How a nanobody fits ribosomal protein eS24

The target is small ribosomal subunit protein eS24 from Nitrososphaerota, possibly a single domain of it, and the binder is a nanobody. Structures and binding changes alike are computed, not measured.

Target sequence: MGIKMLEKLSESRNDVIGRSELILVADVDGGTPSRGETIKAVSELLKIDTNRLALVRIKPSFGSSKTLINVRVYDTPEALLIFEPRYRLIRQGLLEPKKEKGRAAS

Starting nanobody: QVQLVESGGGLVRTGGSLRLSCAASGSTSRPVMTKWYRQAPGLQREWIATILTKRRAYYASSVEGRFTGSRENEETVYLYLNNLEPEDTAVYYCEVIFAAGLDEYWGQGTQVTVSS

Numbering runs sequentially along each chain, without an antibody scheme. The starting design sits across the target's strands and an adjoining loop. In CDR1, Val32 and Met33 touch target Ile23 and Leu68, respectively. In CDR2, Leu52 meets target Leu9, and Arg56 forms a salt bridge with target Glu7. In CDR3, Leu102 lies among target Ile23, Arg57, Lys59, Leu68 and Asn70. Lys35 and framework residues Tyr37 and Trp47 engage the target loop from Ser61 to Ser64. Each step makes substitutions in the parent, the best nanobody so far, and is compared with it.

Step 1. With lysine in place of Leu52, valine in place of Ala99 and methionine in place of Gly101, predicted binding falls sharply. No reliable pose emerges. A charge replaces the hydrophobic contact with target Leu9 while two CDR3 residues grow, and any of these changes could be responsible. The parent stays.

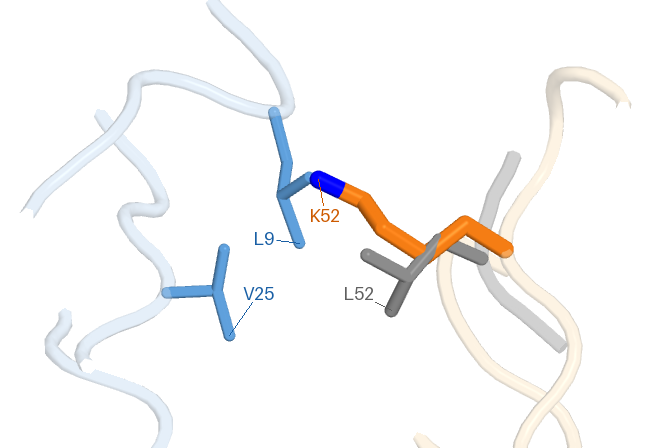
Lysine in place of Leu52, laid onto the parent's pose near target Leu9 and Val25, with the old side chain gray, the new one orange and target residues blue. Throughout, dashed lines are the polar contacts of just the one model drawn; some don't hold up in repeat predictions, and the text doesn't count them.

Step 2. Methionine in place of Leu52 and glutamine in place of Gly101 confer greatly diminished predicted binding. Again the pose is uncertain. In the parent, which is retained, Gly101 makes a backbone hydrogen bond to target Arg57. A side chain might disturb that geometry, but the two substitutions cannot be separated.

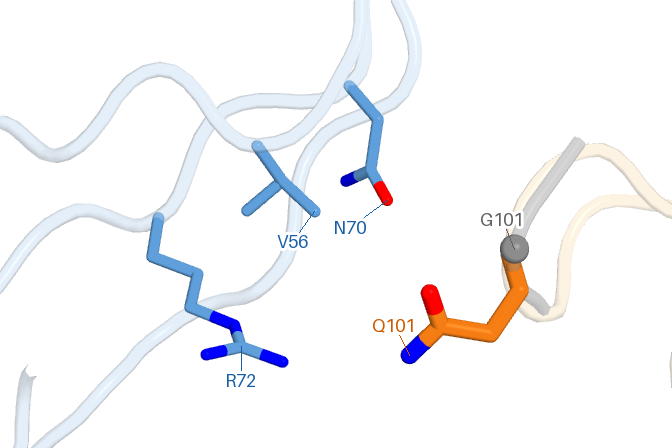
Glutamine in place of Gly101, with target Val56, Asn70 and Arg72.

Step 3. What happens with isoleucine in place of Thr53, valine in place of Ala57 and tyrosine in place of Phe98 is that predicted binding goes up. In CDR2, threonine only grazes target Leu9, whereas isoleucine packs against it, a natural hydrophobic pairing. The other two positions make no lasting contact. Val32 also gains target Leu68, and Lys54 bonds to the backbone of target Lys8. No substitution can take sole credit, and all three carry forward.

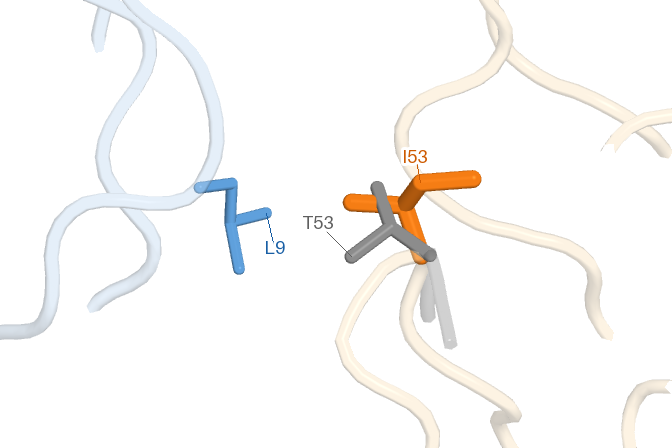
Isoleucine in place of Thr53, with target Leu9.

Step 4. Introducing phenylalanine in place of Leu102 and serine in place of Glu104 lowers predicted affinity. The ring keeps leucine's contacts and adds target Ile69, but serine gives up CDR3's salt bridge and packing with target Lys59. Tyr37 also loses its hydrogen bond to the backbone of target Phe62. These losses may outweigh the gain, and neither substitution is kept.

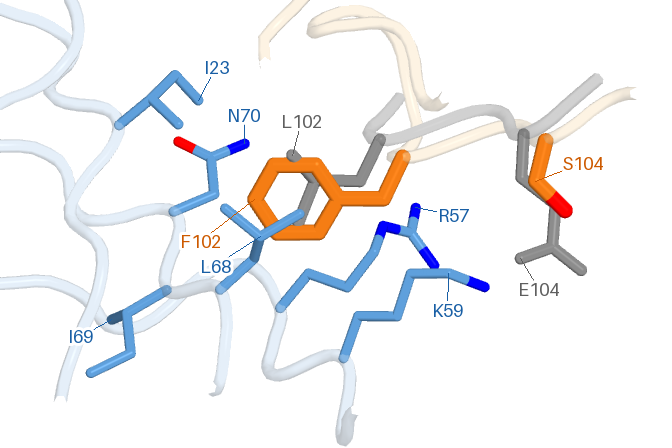
Phenylalanine in place of Leu102 and serine in place of Glu104, with target Ile23, Arg57, Lys59, Leu68, Ile69 and Asn70.

Step 5. With valine in place of Ile97, predicted binding rises. This CDR3 position still touches target Lys59 and Leu68, while Val32 gains target Leu9 and Leu52 gains target Glu7. The shorter side chain may let the surfaces settle closer. This design becomes the parent.

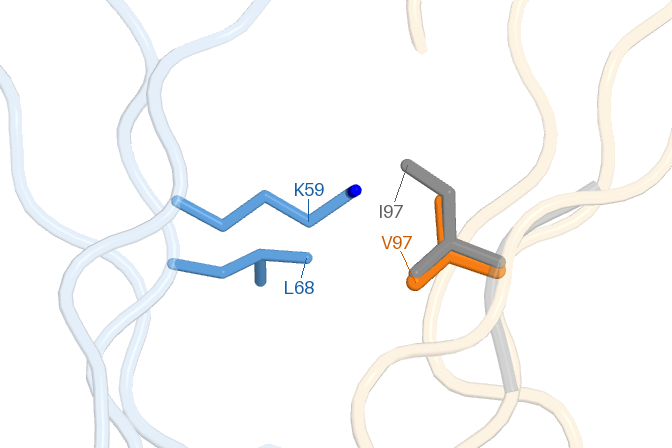
Valine in place of Ile97, with target Lys59 and Leu68.

Step 6. Tryptophan in place of Tyr58 is predicted to be strongly affinity-reducing. Either ring rests on target Lys66, but the contacts Val32 and Leu52 just gained disappear, although Lys54 reaches target Leu9. The larger ring probably shifts CDR2 and its neighbors. Tyrosine stays.

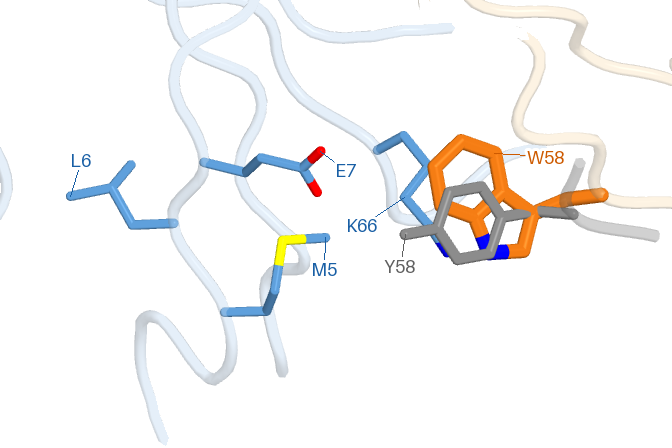
Tryptophan in place of Tyr58, with target Met5, Leu6, Glu7 and Lys66.

Step 7. Glutamate in place of Leu52 and glycine in place of Arg56 confer much weaker predicted binding. Glutamate still touches target Leu9 but brings a negative charge close to target Glu7, while glycine removes the salt bridge to that same residue. Trading attraction for repulsion is a plausible cause, and the parent stands.

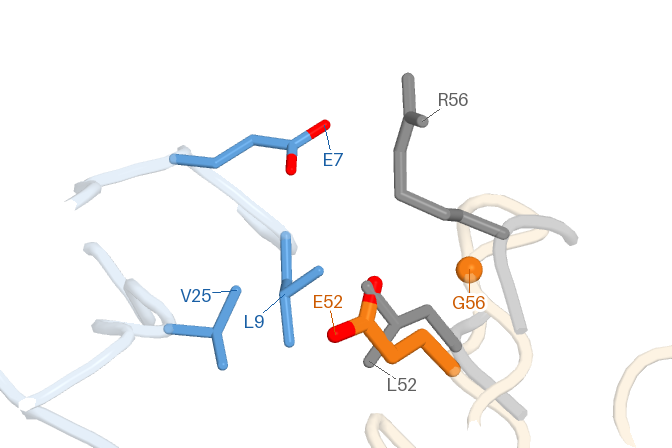
Glutamate in place of Leu52 and glycine in place of Arg56, with target Glu7, Leu9 and Val25.

Step 8. With asparagine in place of Lys35 and serine in place of Lys54, predicted binding goes up. Asparagine preserves CDR1's hydrogen bond to target Ser61. In CDR2, serine bonds to target Glu7, where lysine bonded to the backbone of target Lys8. Short, neutral side chains may suit this lysine-bearing surface, though their separate contributions are unknown. Both enter the parent.

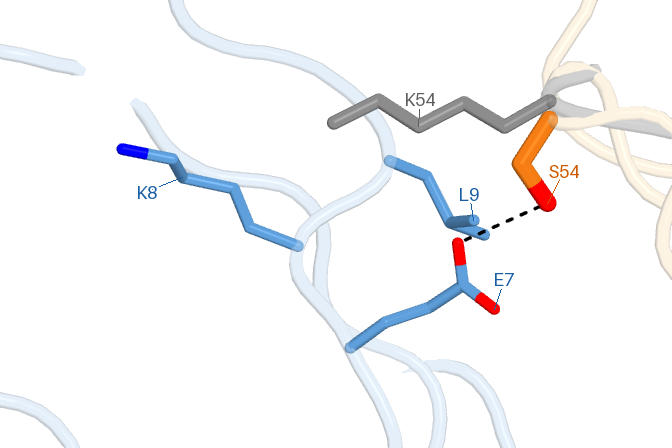
Serine in place of Lys54, with target Glu7, Lys8 and Leu9.

Step 9. Introducing tyrosine in place of Leu52 greatly lowers predicted affinity. The ring keeps target Leu9 and reaches target Val25, but leaves target Glu7. This isolated substitution suggests that the site needs leucine's particular shape, consistent with the earlier variants here. Leucine remains.

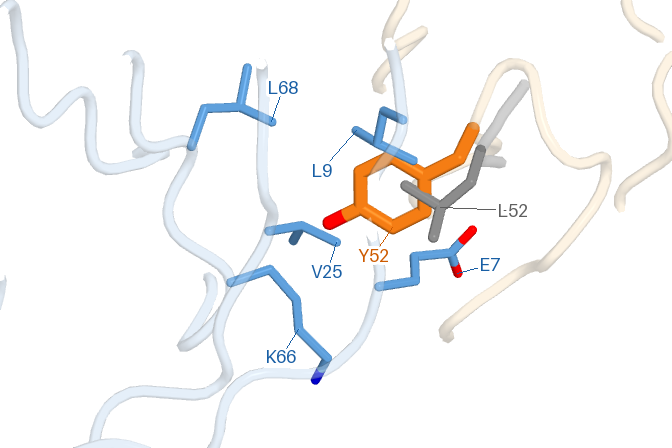
Tyrosine in place of Leu52, with target Glu7, Leu9, Val25, Lys66 and Leu68.

Step 10. With threonine in place of Met33, isoleucine in place of Ala99 and arginine in place of Gly101, predicted binding falls. Threonine still touches target Leu68, isoleucine packs on target Ser10, and arginine keeps the backbone bond to target Arg57, so glycine is not essential for it. However, Asn35, Tyr37 and Leu102 lose interactions with target Ser61, Phe62 and Asn70, respectively. The loosening cannot be traced to one substitution, and none is kept.

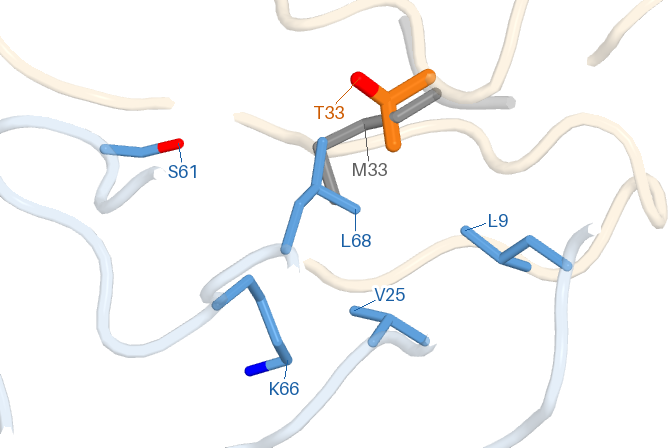
Threonine in place of Met33, with target Leu9, Val25, Ser61, Lys66 and Leu68.

Step 11. Methionine in place of Leu102 is predicted to be about affinity-neutral. Flexible and hydrophobic, it reaches the same target residues as leucine. Asn35 loses its bond to target Ser61, apparently at little cost. The parent is unchanged.

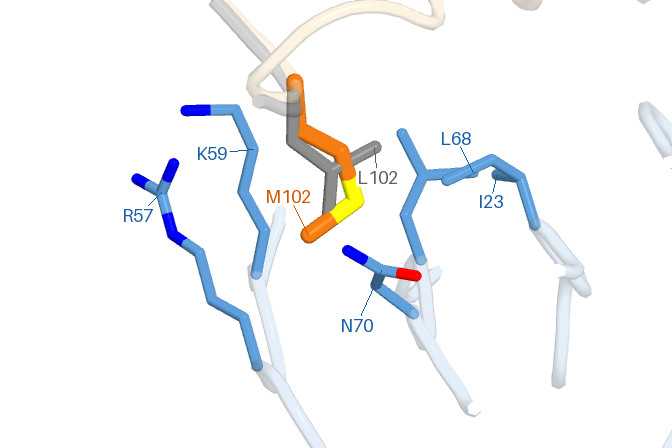
Methionine in place of Leu102, with target Ile23, Arg57, Lys59, Leu68 and Asn70.

Step 12. Judged against the parent, asparagine in place of Arg56 confers little change in predicted binding. A hydrogen bond to target Glu7 replaces the salt bridge, suggesting that a neutral polar partner suffices. Arginine is retained.

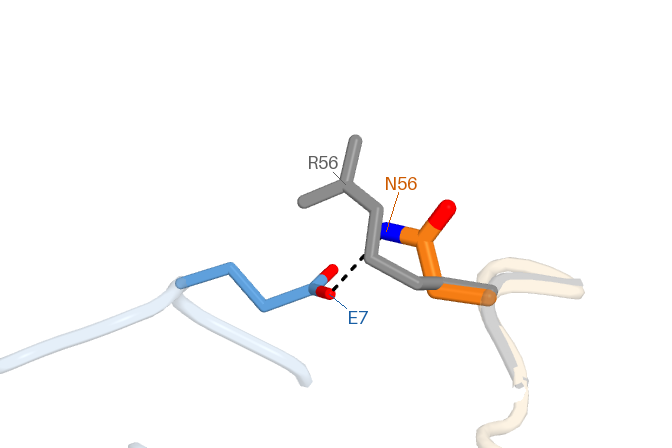
Asparagine in place of Arg56, with target Glu7.

Step 13. With isoleucine in place of Val32, threonine in place of Ser54 and phenylalanine in place of Leu102, predicted binding stays roughly put. Isoleucine loses target Leu9, while threonine touches it and keeps the bond to target Glu7. Phenylalanine again adds target Ile69, so the ring seems tolerable, though opposing effects could cancel. The parent stays.

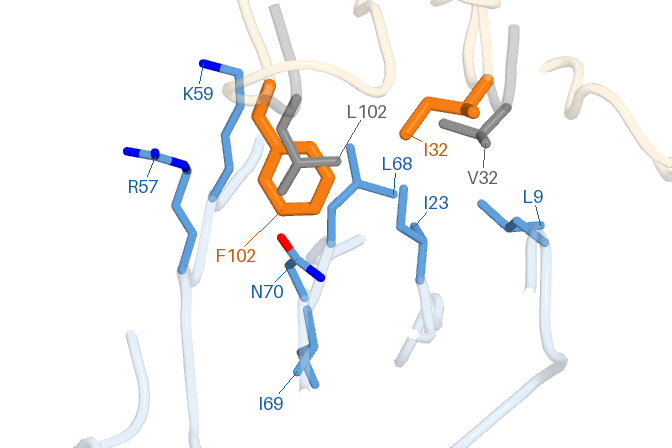
Phenylalanine in place of Leu102 and isoleucine in place of Val32, with target Leu9, Ile23, Arg57, Lys59, Leu68, Ile69 and Asn70.

Step 14. Introducing threonine in place of Glu104 keeps predicted affinity about the same. Unlike serine in step 4, threonine still packs against target Lys59, and a hydrogen bond replaces the salt bridge. Contact seems to matter more than charge. Glutamate stays.

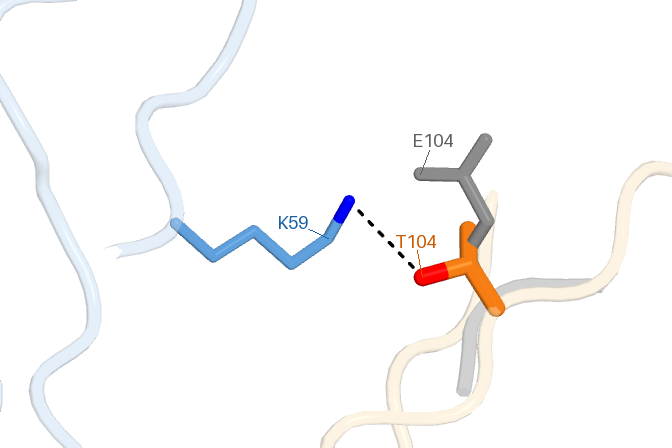
Threonine in place of Glu104, with target Lys59.

Step 15. With arginine in place of Met33, predicted binding falls steeply. No dependable pose is found. Methionine rests on hydrophobic target Leu68, where a bulky charged group is probably hard to accommodate. The substitution is dropped.

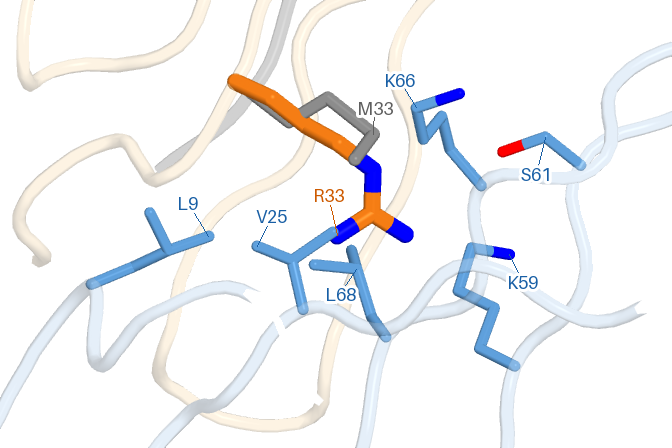
Arginine in place of Met33, laid onto the parent's pose near target Leu9, Val25, Lys59, Ser61, Lys66 and Leu68.

Step 16. Asparagine in place of Met33 and lysine in place of Arg56 are together predicted to be strongly affinity-reducing. Lysine preserves the salt bridge to target Glu7, but asparagine hardly reaches target Leu68, and Asn35 and Leu52 lose target Ser61 and Glu7, respectively. Lost hydrophobic packing is the likelier cause, though it is not isolated. Neither is kept.

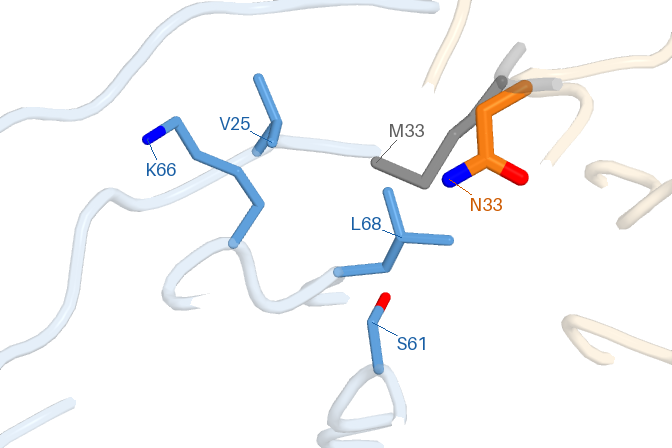
Asparagine in place of Met33, with target Val25, Ser61, Lys66 and Leu68.

The best design is the one from step 8, combining Asn35, Ile53, Ser54, Val57, Val97 and Tyr98. Its interface is confidently modelled, and it is predicted to bind far better than the start.

Final nanobody: QVQLVESGGGLVRTGGSLRLSCAASGSTSRPVMTNWYRQAPGLQREWIATILISRRVYYASSVEGRFTGSRENEETVYLYLNNLEPEDTAVYYCEVVYAAGLDEYWGQGTQVTVSS

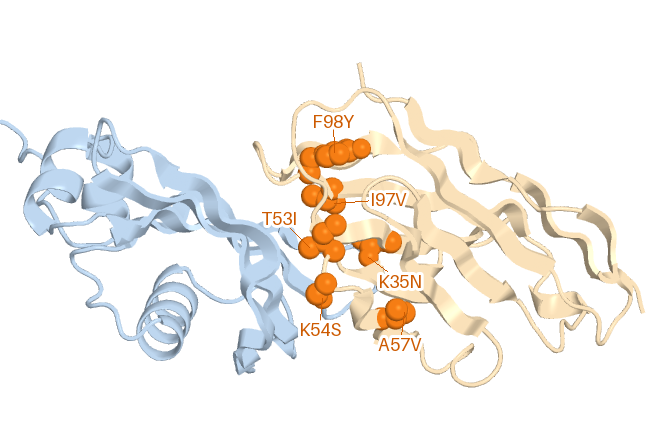
The final complex, with the target pale blue, the binder pale orange and side chains that differ from the start as orange spheres.

The predictions favor closely fitted hydrophobic side chains over target Leu9, Ile23 and Leu68, supplied by the binder's Val32, Met33, Leu52, Ile53, Val97 and Leu102. Valine does better than isoleucine at 97, while 102 accepts methionine and perhaps phenylalanine. They also favor polar partners for the target's charges: Ser54 and arginine or asparagine at 56 for target Glu7, and glutamate or threonine at 104 for target Lys59. Binder Tyr37 and Trp47 cover the target loop, and Tyr58 rests on target Lys66.

The predictions argue against polar or charged residues at binder position 33, larger aromatic side chains at 52 or 58, and negative charge beside target Glu7. Gly101 is also safest kept, although its replacements are only ever tried alongside other substitutions.